# Shaping a minibinder against a bacterial acetyltransferase

We begin with an 84-residue minibinder that lays its second and third helices across the strands and neighboring loops of its target, a bacterial [ribosomal protein bS18]-alanine N-acetyltransferase. Every structure and binding outcome here is a computed prediction, not a measurement.

Here is the target: MGADGWSAEDFRSEAVKCGGIVLAAYDNDCLAGLIAGFTAADTGEILTVATAPKYRRQGVAKMLMEAFLTAVPEDVDTLALEVRQSNTAAIELYKSFGFEKAGTRKRFYRAPVEDADVMVLNRTKS

And here is the starting design: GPKTIEELLERLAREGKISLADLYRFAKRYSEDLAFKIFEFIYKKGKAEIEPEKVGDEVIWIVRPKDPKSFEEFLREYLKKNSQ

Predicted starting complex, target first:
């Protein structure tokens, strides 16, 4: 793979587990981003979407979200996540994929203490 | 799941394992960089085993560090280095 490229093989090497989906983006040996989530039956949860600071604003998180959603089994109807209410960039990213605020968990985050928005994506379209 | 490093380490000392989901939930409450480092420890360095376990009708993924002291040192060093 080229110096600035991501490869499909880099993504697939960590997405093997049934019910668990962990995808990583690498720039050569440097970890640029990570997405981890789990599914059970018709529901799923995104636990983390992270981009290393030097790779921000390069579309890594968007690419990881696209890859993650492609890897989610078709029979998963809903996906949920928590996000810091102050993290407007992440909230806007999730909205761009169709996630919508569904609730709030008070004092969900511990360091620092902060409320979380709960956001849900429904994939069963009417 | 565990909310502090001490709770995590006590659970690992007592049980020798933690679910992959709980480990990432712990990291999420701290920082995204910790999630990167845990991923590297498990997958890139191969310092933990990941095995499926059936719990009722569900399958959960269990992380068992191969060397619990090495995992503890990794976490404590990370938190000390990034506690500024």
């Amino acid at each position: 793979m080229g110096a600035d490229g991501w490869s499909a093989e880099d993504f697939r090497s960590e997405a093997v587990k049934c019910g668990g989906i962990v995808l990583a983006a690498y720039d050569n040996d440097c970890l640029a981003g990570l997405i981890a989530g789990f599914t059970a039956a018709d529901t799923g949860e995104i636990l983390t979407v992270a981009t290393a600071p030097k790779y921000r604003r390069q579309g890594v998180a968007k690419m990881l979200m696209e890859a993650f959603l492609t890897a989610v089994p078709e029979d998963v109807d809903t996906l949920a996540l928590e996000v810091r209410q102050s993290n407007t960039a992440a909230i806007e990213l999730y909205k761009s994929f169709g996630f919508e605020k569904a609730g709030t968990r008070k004092r969900f985050y511990r360091a620092p203490v902060e409320d979380a928005d709960v956001m849900v994506l429904n994939r069963t379209k009417s | 799941g565990p909310k502090t490093i001490e709770e995590l380490l006590e659970r690992l000392a007592r049980e020798g394992k933690i679910s992959l989901a709980d480990l990432y939930r712990f990291a999420k409450r701290y920082s995204e960089d910790l999630a990167f480092k845990i991923f590297e420890f498990i997958y890139k360095k191969g310092k933990a085993e990941i095995e499926p376990e059936k719990v009722g009708d569900e399958v959960i993924w269990i992380v068992r560090p191969k060397d619990p002291k090495s995992f503890e040192e990794f976490l404590r060093e990370y938190l000390k280095k990034n506690s500024q």

On the binder's second helix, Tyr24 rests on target Ala36, Leu47 and Thr48, while Arg25 and Lys28 form salt bridges with target Glu45 and Glu82. On the third helix, Phe36 and Phe39 cover a largely nonpolar patch around target Leu31 and Leu34. From a binder strand, Trp61 reaches target Cys18.

This is our first baseline, meaning the best design so far. Substitutions are always in the binder, and they carry forward only when they improve on the baseline.

## 1. Phe36Arg

Phe36 lies against target Leu31, Gly33, Leu34 and the stretch from Ala50 to Ala52. Under Phe36Arg, the interface is predicted to become much weaker. No reliable bound arrangement emerges, probably because burying a charge on this nonpolar surface is costly.

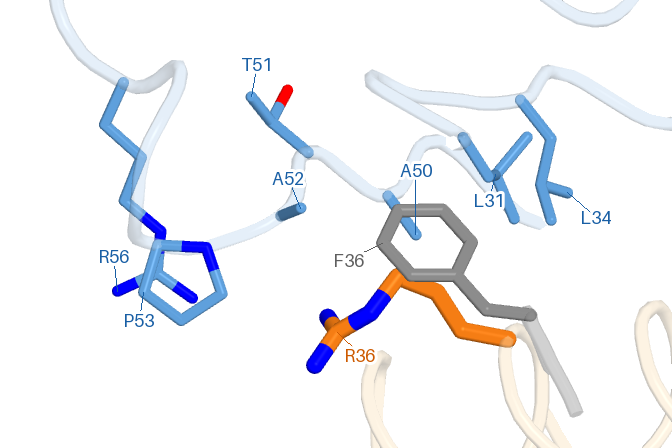
Phe36Arg, with the old side chain in gray, the new one in orange, and target residues including Leu31, Leu34 and Ala52 in blue. Throughout, dashed lines are the polar contacts of just the one model drawn; the text follows the consensus of the predictions, so the two can differ.

## 2. Lys28Trp

Lys28 leans on target Leu47 and pairs with target Glu82. Predicted binding strength for the Lys28Trp variant is lower than for the baseline. The binder's placement becomes uncertain; a broad, rigid ring may not fit where a flexible chain does.

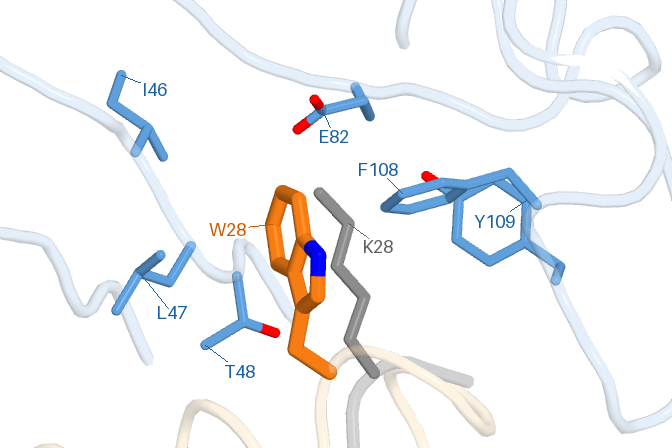
Lys28Trp beside target Leu47, Glu82 and Phe108.

## 3. Phe36Gln

Back at the ring covering target Leu31, Leu34 and Ala50, we try neutral glutamine. With Phe36Gln, the modelled binder appears to bind far less tightly. It again lacks a dependable position, which suggests that even an uncharged polar group suits this patch poorly.

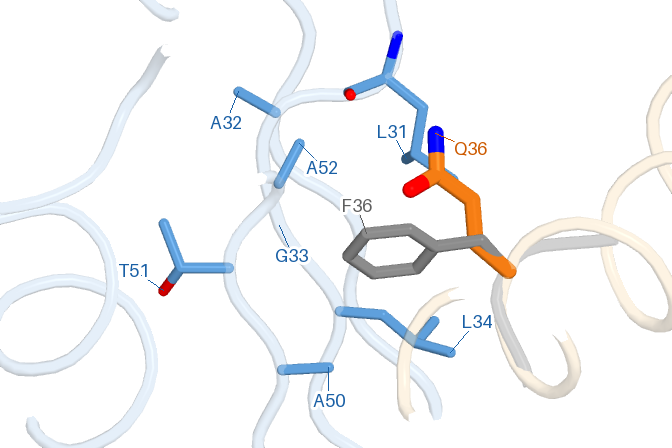
Phe36Gln, laid onto the earlier design's pose, with target Leu31, Leu34 and Ala50.

## 4. Lys28Trp, Arg29Met, Glu40Phe, Trp61Leu

Lys28 pairs with target Glu82, Arg29 and Trp61 hydrogen-bond to the target backbone at Phe108 and Cys18, and Glu40 grazes target Leu31. Taken as a whole, this variant is expected to bind far less tightly than the baseline. We have no trustworthy structure to inspect. Lys28Trp is already unfavorable alone, but we cannot divide up the blame.

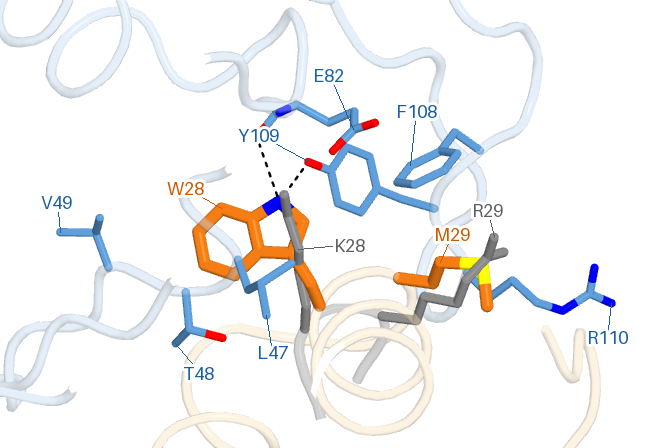
Lys28Trp and Arg29Met near target Leu47, Glu82 and Phe108.

## 5. Lys28Gly

Now we remove the lysine side chain that reaches target Leu47 and Glu82. After Lys28Gly, the binder is predicted to hold on more tightly than the baseline does.

Glycine only brushes target Leu47, Thr48 and Tyr109, while binder Tyr24 gains contact with target Val22. Perhaps the helix settles in a way that repays the lost salt bridge. Lys28Gly joins the baseline.

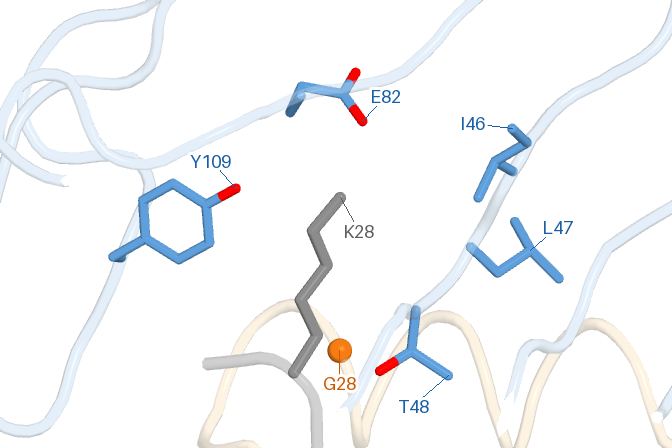
Lys28Gly with target Leu47, Thr48, Glu82 and Tyr109.

## 6. Tyr43Phe

In this baseline, Tyr43 rests against target Cys18. Computed binding after Tyr43Phe is worse than the baseline's. The ring now meets target Glu14, and binder Tyr24 loses target Val22. The hydroxyl may suit this partly polar edge of the site.

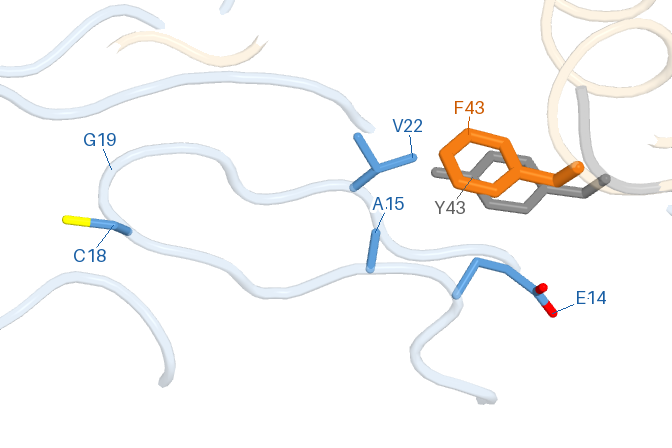
Tyr43Phe near target Glu14, Cys18 and Val22.

## 7. Phe39Ala

Phe39 sits among target Val22, Ala24, Leu31 and Leu34. Under Phe39Ala, the interface is expected to become much weaker. The binder has no convincing placement, plausibly because a methyl group leaves most of this hydrophobic surface uncovered.

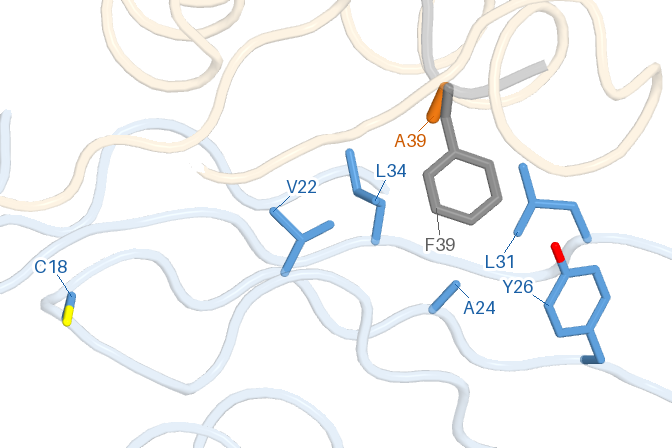
Phe39Ala among target Val22, Ala24, Leu31 and Leu34.

## 8. Arg25Gln, Arg29Lys, Glu32Arg, Phe36Met

Arg25 and Glu32 pair with target Glu45 and Arg56, Arg29 bonds to the backbone of target Phe108, and Phe36 covers the patch around target Leu34. Modelled binding strength for this variant is far lower than for the baseline.

No clear complex emerges. Giving up the charge pairs and placing arginine near target Arg56 could both hurt, though this design isolates neither effect.

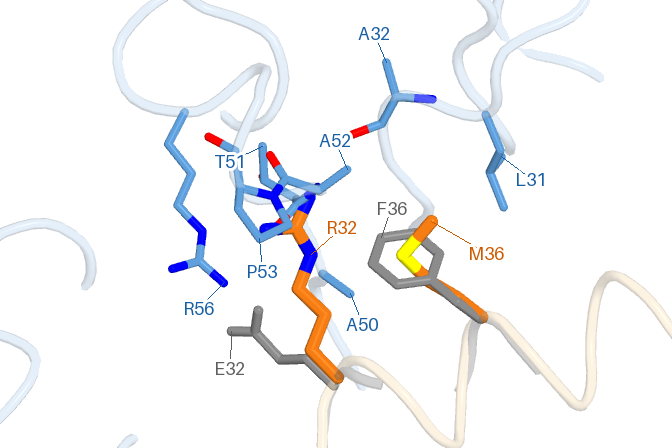
Phe36Met and Glu32Arg, laid onto the earlier design's pose, with target Leu31, Ala50 and Arg56.

## 9. Arg25Gln

Let's take one of those substitutions separately. Arg25 lies along target Leu47 as it pairs with target Glu45. With Arg25Gln, the binder is predicted to bind less tightly.

Glutamine hardly reaches either partner, and binder Tyr24 loses target Val22. Contacts appear elsewhere with target Glu14, Lys17 and Tyr109, but apparently cannot replace the salt bridge.

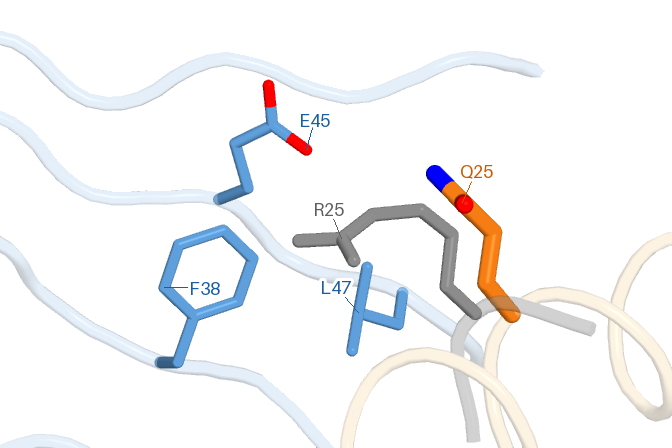
Arg25Gln beside target Phe38, Glu45 and Leu47.

## 10. Arg25Glu

Next we reverse the charge of that same partner of target Glu45. Taken alone, Arg25Glu is expected to leave the binder far less tightly bound than the baseline. Its position is no longer well defined. Repulsion between the glutamates would explain why reversing the charge costs more than removing it.

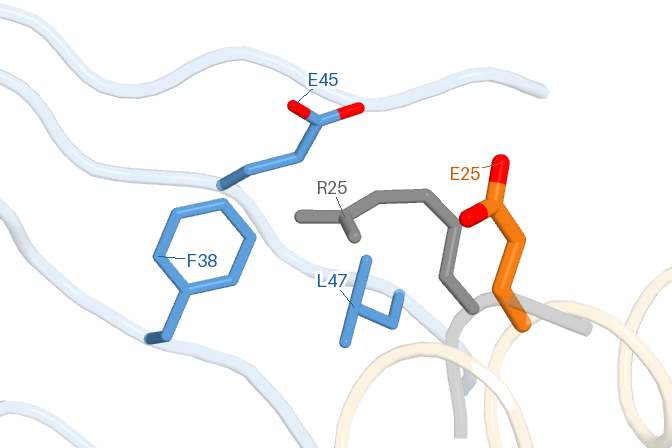
Arg25Glu with target Phe38, Glu45 and Leu47.

## 11. Gly28Arg

Gly28 makes only glancing contact with target Leu47, Thr48 and Tyr109. After Gly28Arg, the modelled binder holds on about as tightly as the baseline does.

Arginine restores the salt bridge to target Glu82 and lies against target Leu47 and Phe108. However, it approaches the positive target Arg105, and binder Tyr24 loses target Val22. Gains and costs seem to cancel, and glycine stays.

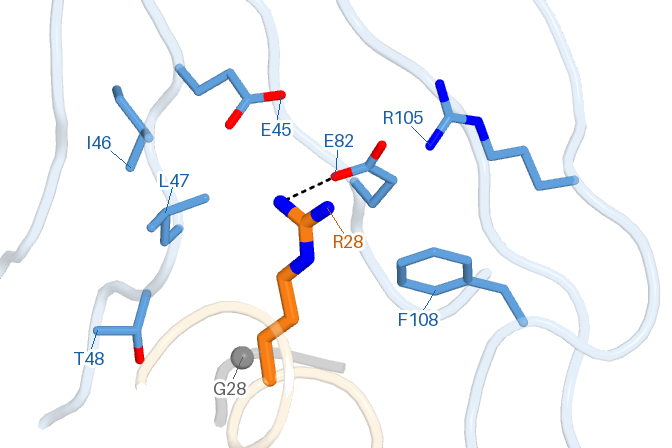
Gly28Arg among target Leu47, Glu82, Arg105 and Phe108.

## 12. Ala21Ile, Ala35Asn, Phe36Tyr, Trp61Ser

Ala21 touches target Phe38, Ala35 skims target Leu34 and Thr48, Phe36 covers its nonpolar patch, and Trp61 now rests on target Gly19 and Gly20. Predicted binding after these substitutions is worse than the baseline's.

Ile21 adds target Leu47, Asn35 hydrogen-bonds to target Thr48, and Ser61 meets target Val16. Tyr36 keeps only target Leu31 and Ala52. That thinner coverage may outweigh the gains, but it is only one suspect.

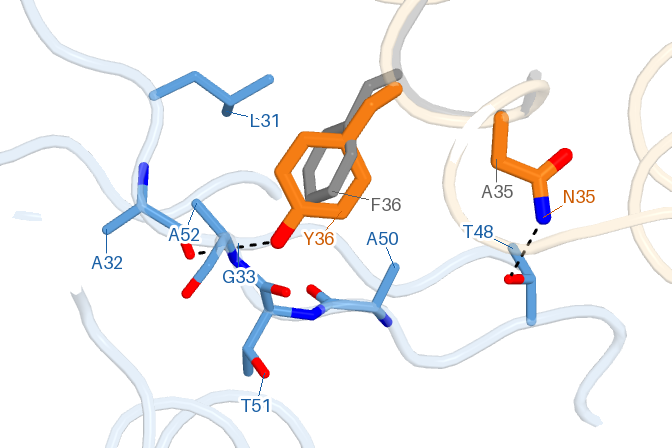
Phe36Tyr and Ala35Asn near target Leu31, Thr48 and Ala52.

## 13. Leu20Tyr, Arg29Ile, Phe39Glu, Trp61Gln

Leu20 and Phe39 both touch target Val22, Arg29 bonds to target Phe108, and Trp61 lies on target Gly19 and Gly20. Under these substitutions, the interface is predicted to become weaker.

Tyr20 adds target Glu14, and Gln61 moves to target Val16. Glu39 pairs with target Arg12 but gives up target Val22 and Ala24, while Ile29 loses the backbone hydrogen bond. Together, the losses seem to exceed the value of the new contacts.

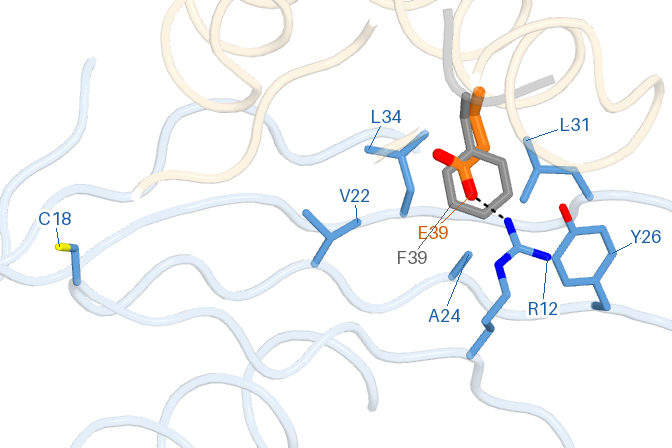
Phe39Glu with target Arg12, Val22, Leu31 and Leu34.

## 14. Ala21Trp, Tyr24Val, Glu32Val, Ala35Trp

Ala21 meets target Phe38, Tyr24 spans target Val22, Ala36 and Leu47, Glu32 pairs with target Arg56, and Ala35 grazes target Leu34 and Thr48. Computed binding strength for this variant is lower than for the baseline.

The binder shifts. Trp21 spreads from target Cys18 to Leu47 and Trp35 presses on target Leu34, but Val24 keeps only target Leu47, and Val32 cannot form the salt bridge. The added bulk may displace the helices from a better fit.

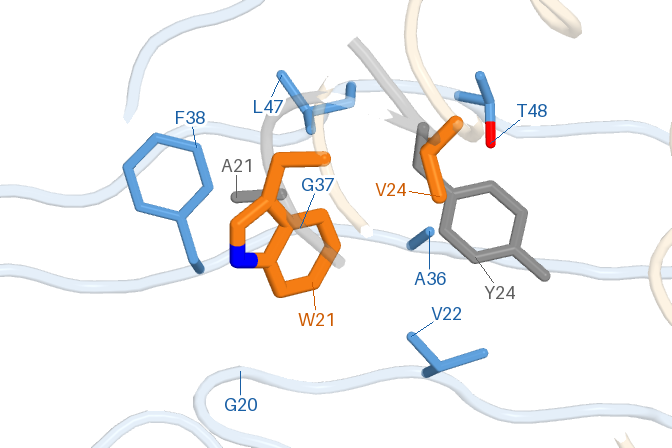
Ala21Trp and Tyr24Val beside target Val22, Ala36, Phe38 and Leu47.

## 15. Trp61Pro

This time Trp61, the strand residue over target Gly19 and Gly20, changes by itself. With Trp61Pro, the binder is predicted to bind more tightly.

Proline nestles against target Cys18 and Phe38. It often disrupts strands, but here its compact nonpolar ring may fit the target better than tryptophan's. The baseline now carries Lys28Gly and Trp61Pro.

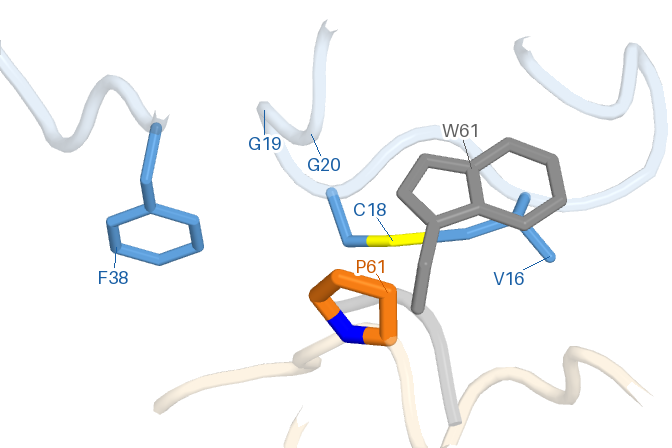
Trp61Pro near target Cys18, Gly19, Gly20 and Phe38.

## 16. Tyr30Lys

Tyr30 only just reaches target Arg110. On its own, the Tyr30Lys variant is expected to bind about as tightly as the baseline. Lysine finds no lasting partner, so this position probably contributes little to the interface. Tyrosine stays.

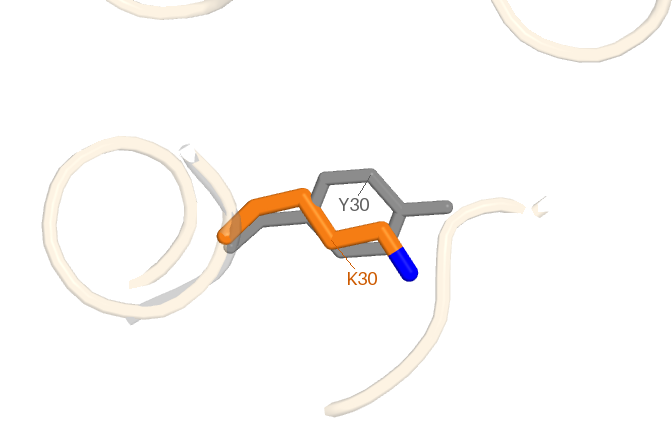
Tyr30Lys, with no target residue close enough to be drawn.

## 17. Ala35Ile

Ala35 sits at the edge of contact with target Leu34 and Thr48. After Ala35Ile, the binder is predicted to hold on far more loosely than the baseline does.

Isoleucine lies against both residues, so the contacts don't explain the loss. Its branching near the backbone may fit this helix poorly. Size alone is a doubtful explanation, since the earlier combination containing Trp35 loses less.

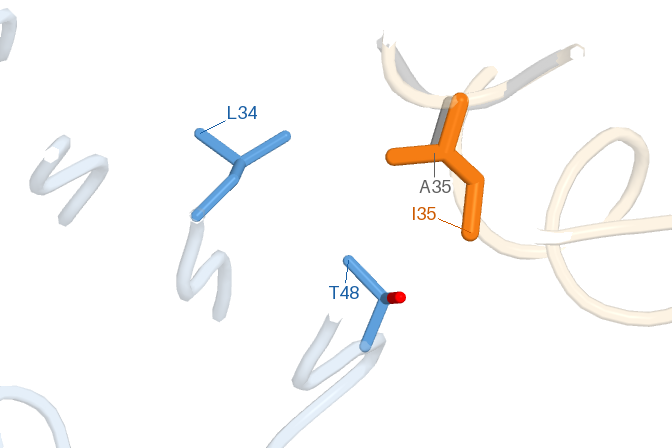
Ala35Ile beside target Leu34 and Thr48.

## 18. Arg25Ala, Ala27Leu, Arg29Lys, Phe36Tyr

Arg25 pairs with target Glu45, Ala27 brushes target Thr48, Arg29 bonds to target Phe108, and Phe36 covers the surface around target Leu34. Modelled binding after these substitutions is far worse than the baseline's. No reliable arrangement remains. Given the single substitutions at position 25, losing that arginine probably contributes.

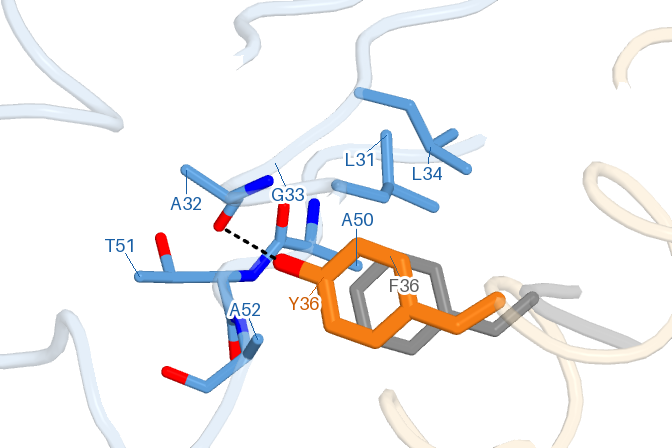
Phe36Tyr among target Leu31, Leu34, Ala50 and Ala52.

## 19. Phe36Leu, Phe39His, Val59Glu, Ile60Leu

Phe36 and Phe39 share target Leu31 and Leu34, with Phe39 also reaching target Phe11, Val22 and Ala24. Val59 touches target Cys18, and Ile60 touches target Phe38. Under these substitutions, the interface is predicted to become stronger.

Leu36 keeps the old contacts except target Thr51. His39 trades target Phe11 and Val22 for Glu14, while Glu59 and Leu60 keep their predecessors' partners. Elsewhere, binder Tyr24 gains target Leu34, binder Arg29 gains target Tyr109, and binder Glu32 hydrogen-bonds to the backbone of target Thr51. Somewhat smaller side chains may let the helices seat better, though no single substitution can take the credit. All four carry forward.

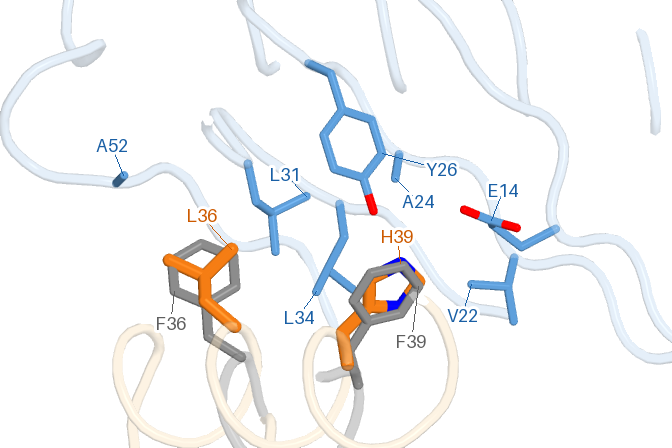
Phe36Leu and Phe39His with target Glu14, Ala24, Leu31 and Leu34.

## What this target wants

Design 19 is the best overall, with predicted binding far better than at the start. It carries Lys28Gly, Phe36Leu, Phe39His, Val59Glu, Ile60Leu and Trp61Pro.

Here is its sequence: GPKTIEELLERLAREGKISLADLYRFAGRYSEDLALKIHEFIYKKGKAEIEPEKVGDEELPIVRPKDPKSFEEFLREYLKKNSQ

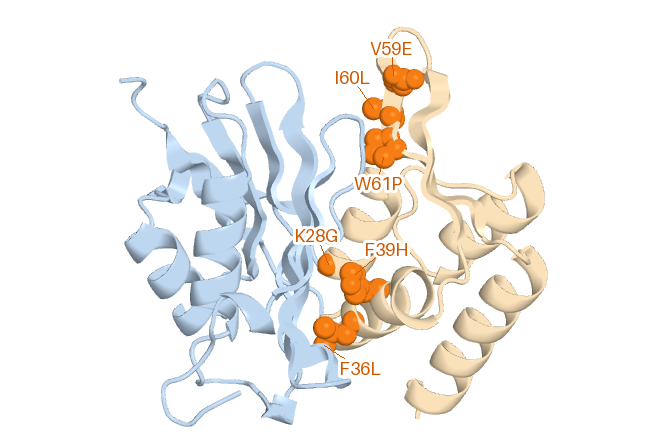
The whole final complex, with the target in pale blue, the binder in pale orange, and side chains that differ from the start as orange spheres.

The predictions favor covering target Leu31 and Leu34 from binder positions 36 and 39. At 36, that means a sizable nonpolar residue, phenylalanine or leucine, and avoiding arginine or glutamine. At 39, it means a ring, phenylalanine or histidine, with alanine strongly disfavored. Remember that we see leucine and histidine only as part of one combination.

On the binder's second helix, they favor arginine at 25 opposite target Glu45, and above all no negative charge there. Position 28 needs no salt bridge: glycine and arginine do about equally well, lysine less well, and tryptophan worse still. Binder Tyr24, Arg29 and Glu32 supply further packing and polar contacts, although none is tested alone.

Around that core, the predictions favor alanine over isoleucine at binder position 35, tyrosine over phenylalanine at 43, and a compact proline at 61 against target Cys18 and Phe38. They argue for keeping the nonpolar patch covered and target Glu45 paired, and against adding bulk simply to make more contact.